# Mutations of a minibinder against a Shewanella DUF3718 protein

The binder covers a surface of the DUF3718 domain-containing protein from Shewanella that comprises a partly hydrophobic helix face, a neighbouring loop and an extended segment with exposed backbone. Nothing here was tested in the laboratory: structures and binding effects alike are computed.

Target sequence: MKKVMTLTVLIFTSLAFNATAAMDPNIEQTLIKVCKTAMSDNIYKFNKTMMENKINKRRIFPRLVCNGESFHEFAISNGANRIAKKIAPFVKGETSITDLVMNNTSPKVLPVTF

Starting binder, 92 residues: MSEIEKFLLKKKPYYRKVKATDKDGKTYIGYLLSKSGKNPKYKDYTPKEMFKIAKEIEKNFKKYKKFNIYPYVYFDKNGNPYLAYAVLPEEQ

In silico complex, binder last:
Amino acid sequence: MKKVMTLTVLIFTSLAFNATAAMDPNIEQTLIKVCKTAMSDNIYKFNKTMMENKINKRRIFPRLVCNGESFHEFAISNGANRIAKKIAPFVKGETSITDLVMNNTSPKVLPVTF
Amino acid sequence: MSEIEKFLLKKKPYYRKVKATDKDGKTYIGYLLSKSGKNPKYKDYTPKEMFKIAKEIEKNFKKYKKFNIYPYVYFDKNGNPYLAYAVLPEEQ
């Protein structure tokens, strides 16, 4: 039964694609806000952003990357301990991303200062 | 040159190779699609268009066991935020 439902979900991939595309303007600002809250451990703004935009925590936190770190790692590295603690249950499968030097030059998008 | 890189050369998004490391320390090679407003060699796609390109890669290169598309937020030296997408094929 679960396996048959999984195949049915694959047939519905176009619906998931449409939902992602329909959220484009809102989702961009929302993801930016989420990363920003971890820079100052702003738990109030984090909770408000998550609630107002009805963000699916299980989908977003394993996949969101901020300045090359997974969101959870980014929160820890910025000392955002309250946010890091709150999202810890959702971190399985998280990934960090670093630029590879392909042509001997550092990536222009990674050197970000705050 | 990989099949994905040949596809990217046709679409001309600004892209860089990236190394992804998961929680278990496993690594894989992927591509970060981002804006490049200064380089006329590349088309300056919107984040929505970059996501569409990532989905086209996922659809056209089914020989990979799994594709992951990651929203990637970065901040420039002035603190300006940008949304990009990393495309991370899981190799055989």

Initially, the binder's first strand pairs with target Ser96, Thr98 and Leu100, and its third with target Val65 and Asn67. Binder Pro71, Val73 and Phe75 cover the helix from target Leu31 to Lys36. All mutations are in the binder, and each variant is compared with the baseline, the best design so far.

## 1. Positions 16 and 19

Consider arginine 16 to leucine with lysine 19 to arginine, which together are predicted to leave binding about the same. Position 16 trades a salt bridge with target Asp99 for contact with target Val109. Position 19 keeps its backbone hydrogen bond to target Thr98 but leaves Leu100. The baseline stands.

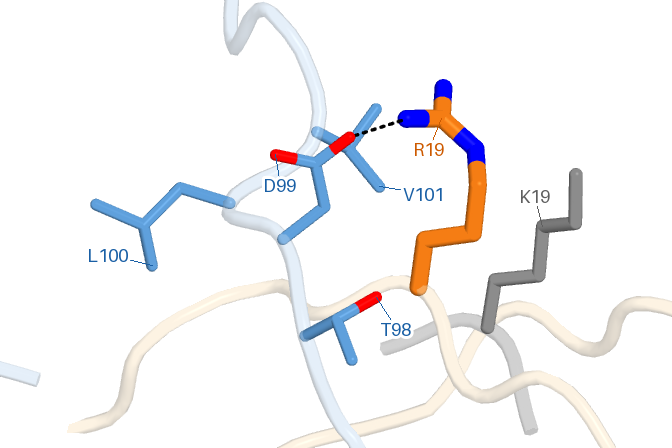
Lysine 19 to arginine near target Thr98 and Leu100, with the old side chain gray, the new one orange and target residues blue. The close-ups each come from a single predicted structure, whose polar contacts are dashed; the text follows the consensus of the predictions, so the two can differ.

## 2. Position 44

The predicted effect of aspartate 44 to asparagine on binding is positive. This loop position loses a negative charge but has no persistent target contact in either form. The binder shifts and its Lys23 stops resting against target Glu94, which does not explain the gain. This variant becomes the baseline.

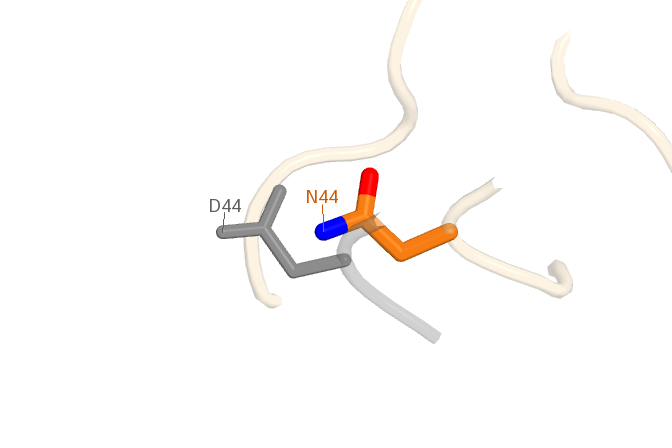
Aspartate 44 to asparagine, with no target residue near enough to draw.

## 3. Positions 15 and 48

Following tyrosine 15 to phenylalanine and lysine 48 to glutamate, the binder is expected to bind about as tightly as the baseline. Position 15 remains outside the interface. Glu48, on the second helix, gains contact with target Met23, without evident benefit. Neither mutation is kept.

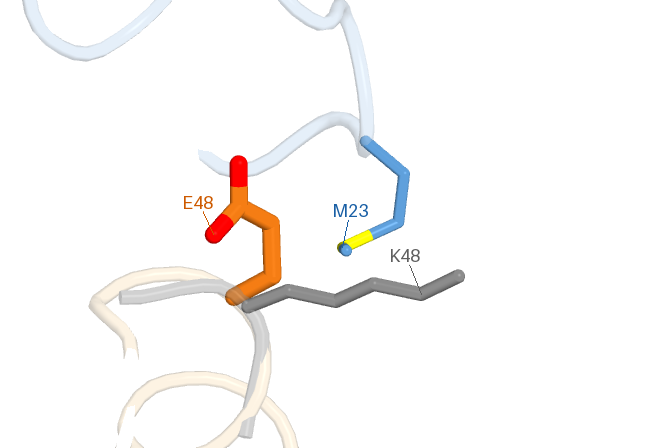
Lysine 48 to glutamate beside target Met23, with the old binder overlaid on the new pose.

## 4. Positions 65 and 75

Lysine 65 to phenylalanine with phenylalanine 75 to leucine is predicted to be detrimental to binding. Position 65 stays clear of the target, while Leu75 retains contact with target Cys35, Lys36 and Met39. Elsewhere, binder Leu83 loses target Leu31. The smaller leucine may cover the helix less well, but its effect is not isolated. The baseline stands.

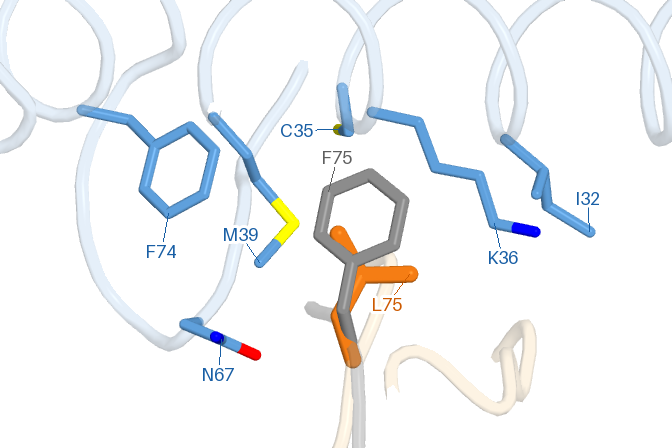
Phenylalanine 75 to leucine near target Cys35, Lys36 and Met39.

## 5. Position 23

For lysine 23 to alanine, predicted affinity is essentially flat. The backbone hydrogen bond from this loop to target Glu94 survives, suggesting that the lysine side chain contributes little. The mutation is not kept.

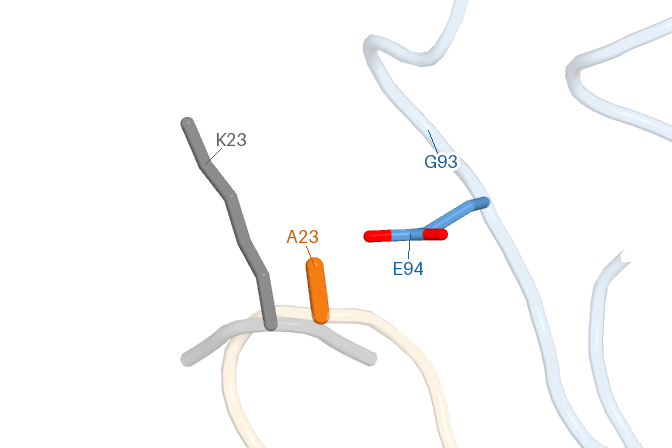
Lysine 23 to alanine beside target Gly93 and Glu94.

## 6. Positions 54 and 73

Consider alanine 54 to isoleucine with valine 73 to glutamate, a pair that greatly worsens predicted binding. The variant cannot be placed reliably on the target. Val73 had nestled among target Leu31, Ile32 and Cys35, where burying a charge is probably costly. Ala54 had no lasting target contact, though enlarging it could disturb the binder's fold. Both are discarded.

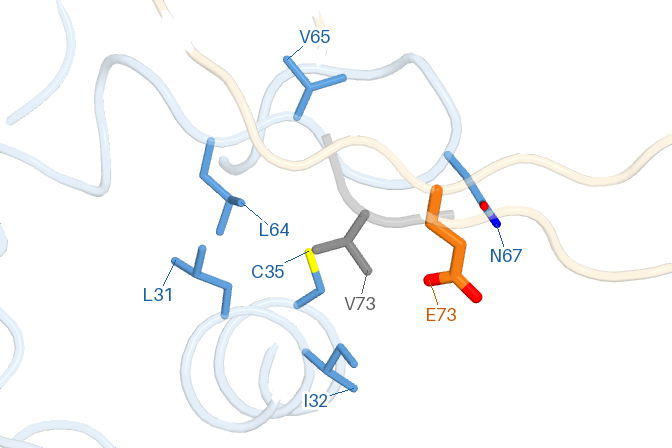
Valine 73 to glutamate, overlaid on the earlier pose near target Leu31, Ile32 and Cys35.

## 7. Positions 5 and 16

The computed effect of glutamate 5 to arginine with arginine 16 to leucine is strongly negative. Position 5 stays off the interface. Leu16 meets target Met102 in place of the Asp99 salt bridge, and binder Leu83 and Leu88 lose target Leu31 and Ile97, respectively. Because variant 1 tolerates Leu16, the missing salt bridge alone is an unlikely explanation. The baseline stands.

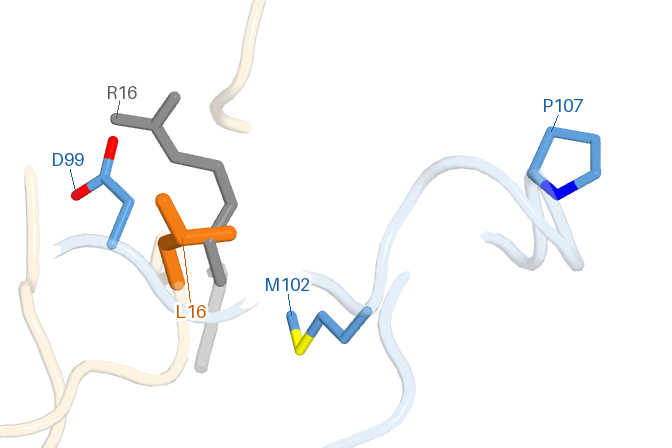
Arginine 16 to leucine near target Asp99 and Met102.

## 8. Position 18

Following valine 18 to alanine, the binder is predicted to bind about as tightly as before. Valine lay against target Ile97, Thr98 and Asp99, which alanine only grazes. Binder Tyr70 gains contact with target Ile97 as the complex adjusts, perhaps compensating. The mutation is not kept.

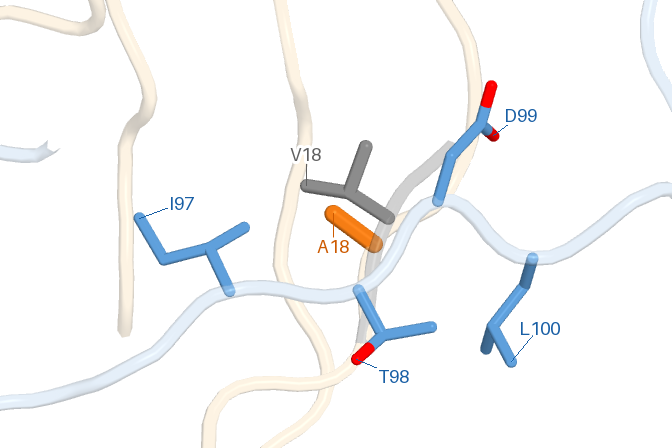
Valine 18 to alanine alongside target Ile97 to Leu100.

## 9. Position 83

Leucine 83 to asparagine is likely to be detrimental to binding, according to the prediction. Leucine, on the fourth strand, rested against target Glu28 and Leu31. Asparagine gains a hydrogen bond to the Glu28 backbone and touches Ile32, but leaves Leu31. The polar bond apparently cannot replace hydrophobic cover on this helix, and leucine stays.

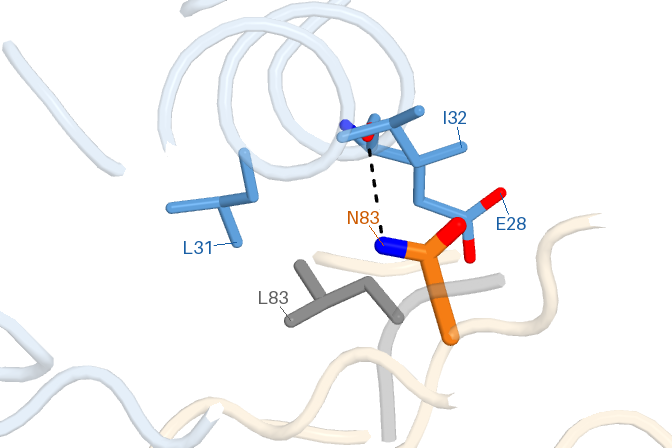
Leucine 83 to asparagine near target Glu28, Leu31 and Ile32, with the old binder overlaid on the new pose.

## 10. Positions 67 and 73

With phenylalanine 67 to leucine and valine 73 to glutamine, predicted affinity falls sharply. No dependable binding arrangement emerges. Phe67 had no lasting target contact, whereas Val73 sat against the hydrophobic helix face. Glutamine is uncharged, so length or polarity may be enough to disrupt this site, although the partner mutation could contribute. Both are discarded.

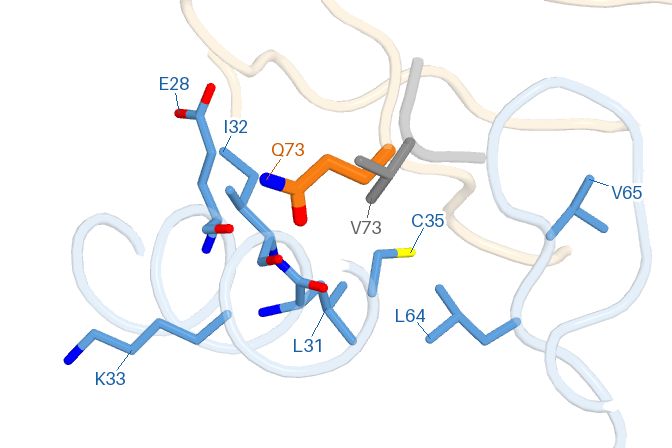
Valine 73 to glutamine, overlaid on the earlier pose near target Leu31, Ile32 and Cys35.

## 11. Positions 18 and 70

Consider valine 18 to proline with tyrosine 70 to tryptophan, which are expected to weaken binding greatly. Trp70 keeps target Arg63 and Thr95 and adds Ile97, while Pro18 only brushes target Thr98 and Asp99. Since alanine is tolerated at 18, lost bulk is an unlikely cause. Proline lacks a backbone NH and may distort the pairing strand, though tryptophan may share responsibility. The baseline stands.

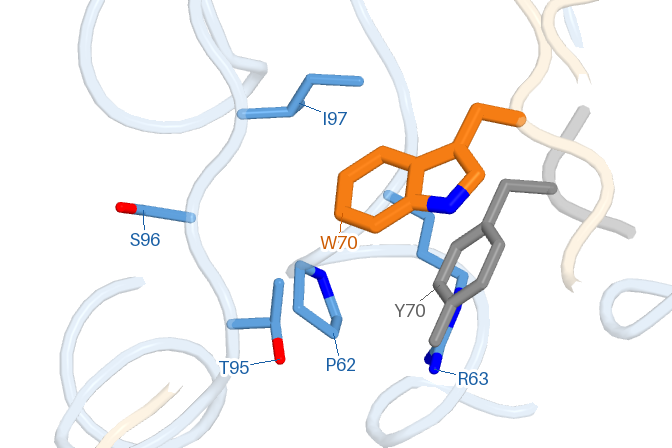
Tyrosine 70 to tryptophan near target Arg63, Thr95 and Ile97, with the old binder overlaid on the new pose.

## 12. Position 86

The modelled effect of alanine 86 to phenylalanine on binding is negative. Alanine lightly touched target Ile97, and the ring reaches Leu100 instead. Binder Arg16 and Val18 lose close contact with target Asp99, and binder Thr21 loses a hydrogen bond to target Ser96. The added bulk may push the paired strands out of position. Alanine stays.

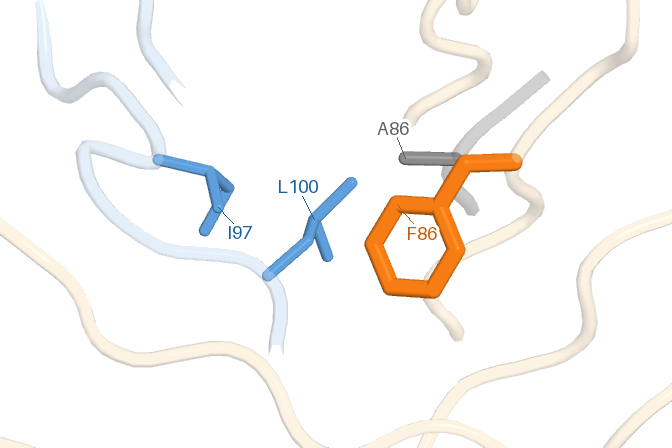
Alanine 86 to phenylalanine near target Ile97 and Leu100.

## 13. Position 20

Following alanine 20 to lysine, predicted binding remains close to the baseline. Alanine skimmed target Thr95, Ser96 and Ile97, whereas lysine lies against Thr95. Binder Tyr70 gains target Ile97, but binder Thr21 loses a hydrogen bond to target Ser96, so the changes may cancel. The mutation is not kept.

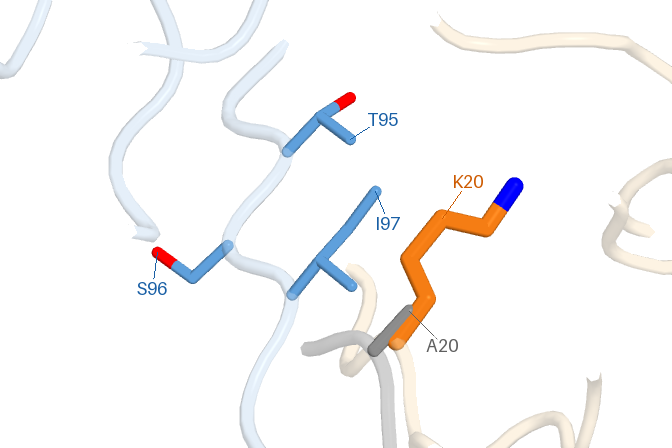
Alanine 20 to lysine beside target Thr95, Ser96 and Ile97.

## 14. Positions 22 and 81

Aspartate 22 to tyrosine with proline 81 to glycine is predicted to be beneficial for binding. Aspartate only grazed target Glu94 and Thr95, while tyrosine lies against Thr95 and Ile97, a hydrophobic partner suited to its ring. Gly81 largely releases target Ile32, which binder Phe75 now contacts.

The first strand also realigns. Binder Thr21 pairs with target Asp99, replacing the Arg16 salt bridge to that residue, and binder Lys17 loses its backbone bond to target Leu100. Binder Lys35 gains a salt bridge with target Glu28. Neither mutation can be credited alone, and both enter the baseline.

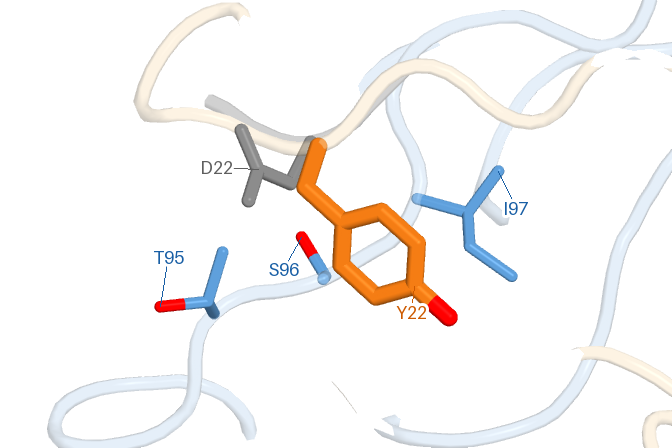
Aspartate 22 to tyrosine near target Thr95 and Ile97, with the old binder overlaid on the new pose.

## 15. Positions 57 and 68

For isoleucine 57 to valine with asparagine 68 to glutamate, predicted affinity is down. Position 57 remains outside the interface. Glu68 forms a salt bridge with target Arg63, replacing asparagine's hydrogen bond and close packing. The first strand reverts toward its earlier pairing and binder Tyr22 loses target Ile97, which may outweigh the new charge pair. The baseline stands.

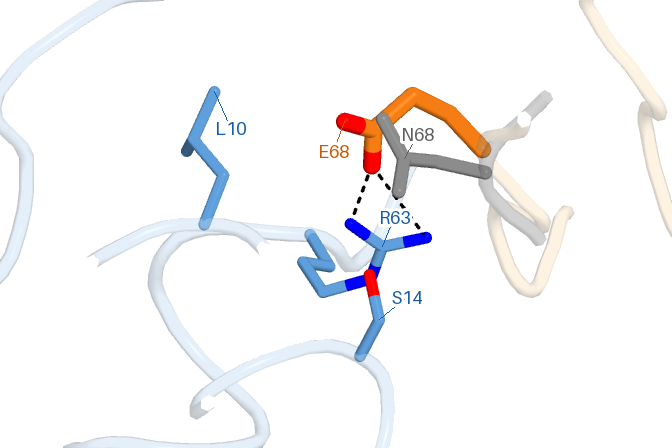
Asparagine 68 to glutamate near target Arg63, with the old binder overlaid on the new pose.

## 16. Position 34

Consider serine 34 to phenylalanine, which has little effect on predicted binding. This previously uninvolved loop position now touches target Val112. Other contacts appear near the target's chain ends, while binder Asn68 loses its hydrogen bond to target Arg63. The extra peripheral contact seems to bring no net benefit, and serine stays.

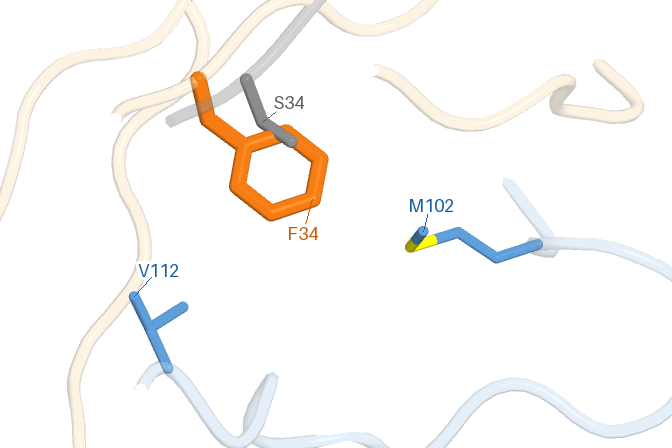
Serine 34 to phenylalanine near target Met102 and Val112.

## 17. Positions 73 and 81

The predicted effect of valine 73 to tyrosine with glycine 81 to lysine is strongly negative. The bound position becomes too uncertain to assign contacts. Both original residues faced target Ile32, and larger side chains may crowd this helix and obstruct the backbone pairing of position 73 with target Val65 and Asn67. Both mutations are discarded.

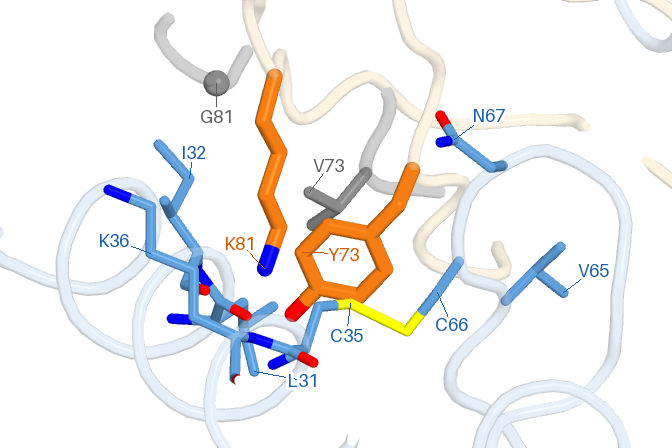
Valine 73 to tyrosine and glycine 81 to lysine, overlaid on the earlier pose near target Leu31, Ile32 and Cys35.

## 18. Positions 69 and 70

Following isoleucine 69 to lysine and tyrosine 70 to phenylalanine, the binder is expected to bind less tightly. Position 69 loses its backbone hydrogen bond to target Arg63. Phe70 keeps target Val65 and Ile97 and gains Thr95, but leaves Arg63, as does binder Asn68. Repulsion between the new lysine and that arginine is plausible, though not isolated. The baseline stands.

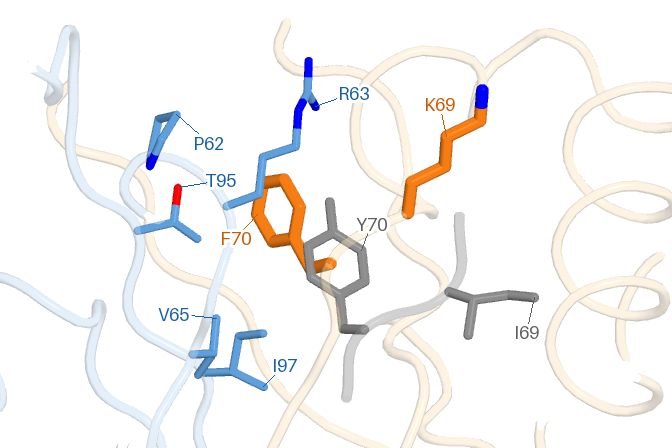
Isoleucine 69 to lysine and tyrosine 70 to phenylalanine near target Arg63, Val65 and Ile97.

## Best design and target preferences

Variant 14 is best overall, carrying aspartate 22 to tyrosine, aspartate 44 to asparagine and proline 81 to glycine. It is predicted to bind better than the starting design, with a confidently modelled interface.

Final sequence: MSEIEKFLLKKKPYYRKVKATYKDGKTYIGYLLSKSGKNPKYKNYTPKEMFKIAKEIEKNFKKYKKFNIYPYVYFDKNGNGYLAYAVLPEEQ

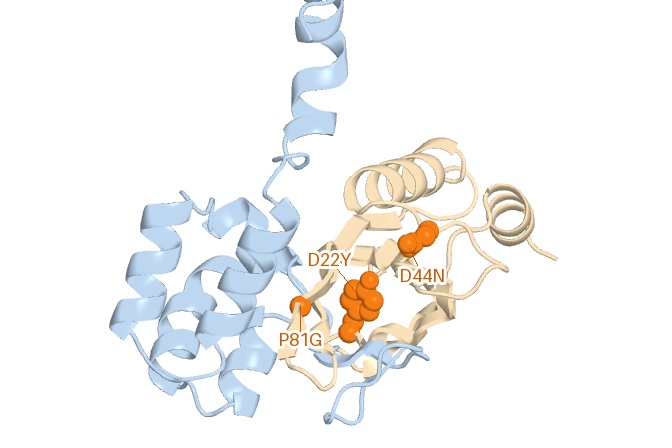
The final complex, with the target pale blue, the binder pale orange and side chains that differ from the start as orange spheres.

The predictions favor hydrophobic cover of the target helix around Leu31, Ile32 and Cys35, supplied by binder Pro71, Val73, Phe75 and Leu83. A compact nonpolar residue appears best at 73, since every replacement scores far worse, although each has a partner mutation. Leucine is preferred to asparagine at 83.

They also favor intact backbone pairing, between the binder's third strand and target Val65 and Asn67, and between its first strand and target Thr98, Asp99 and Val101. The best design has tyrosines at 22 and 70 against target Ile97, keeps Asn68, Ile69 and Tyr70 around target Arg63, and carries the unexplained but favorable Asn44.

The changes to avoid, on these predictions, are bulk at binder position 86 and, less certainly, proline at 18, lysine at 69 and long, polar or bulky residues at 73. An added salt bridge or peripheral contact does not by itself ensure better predicted binding.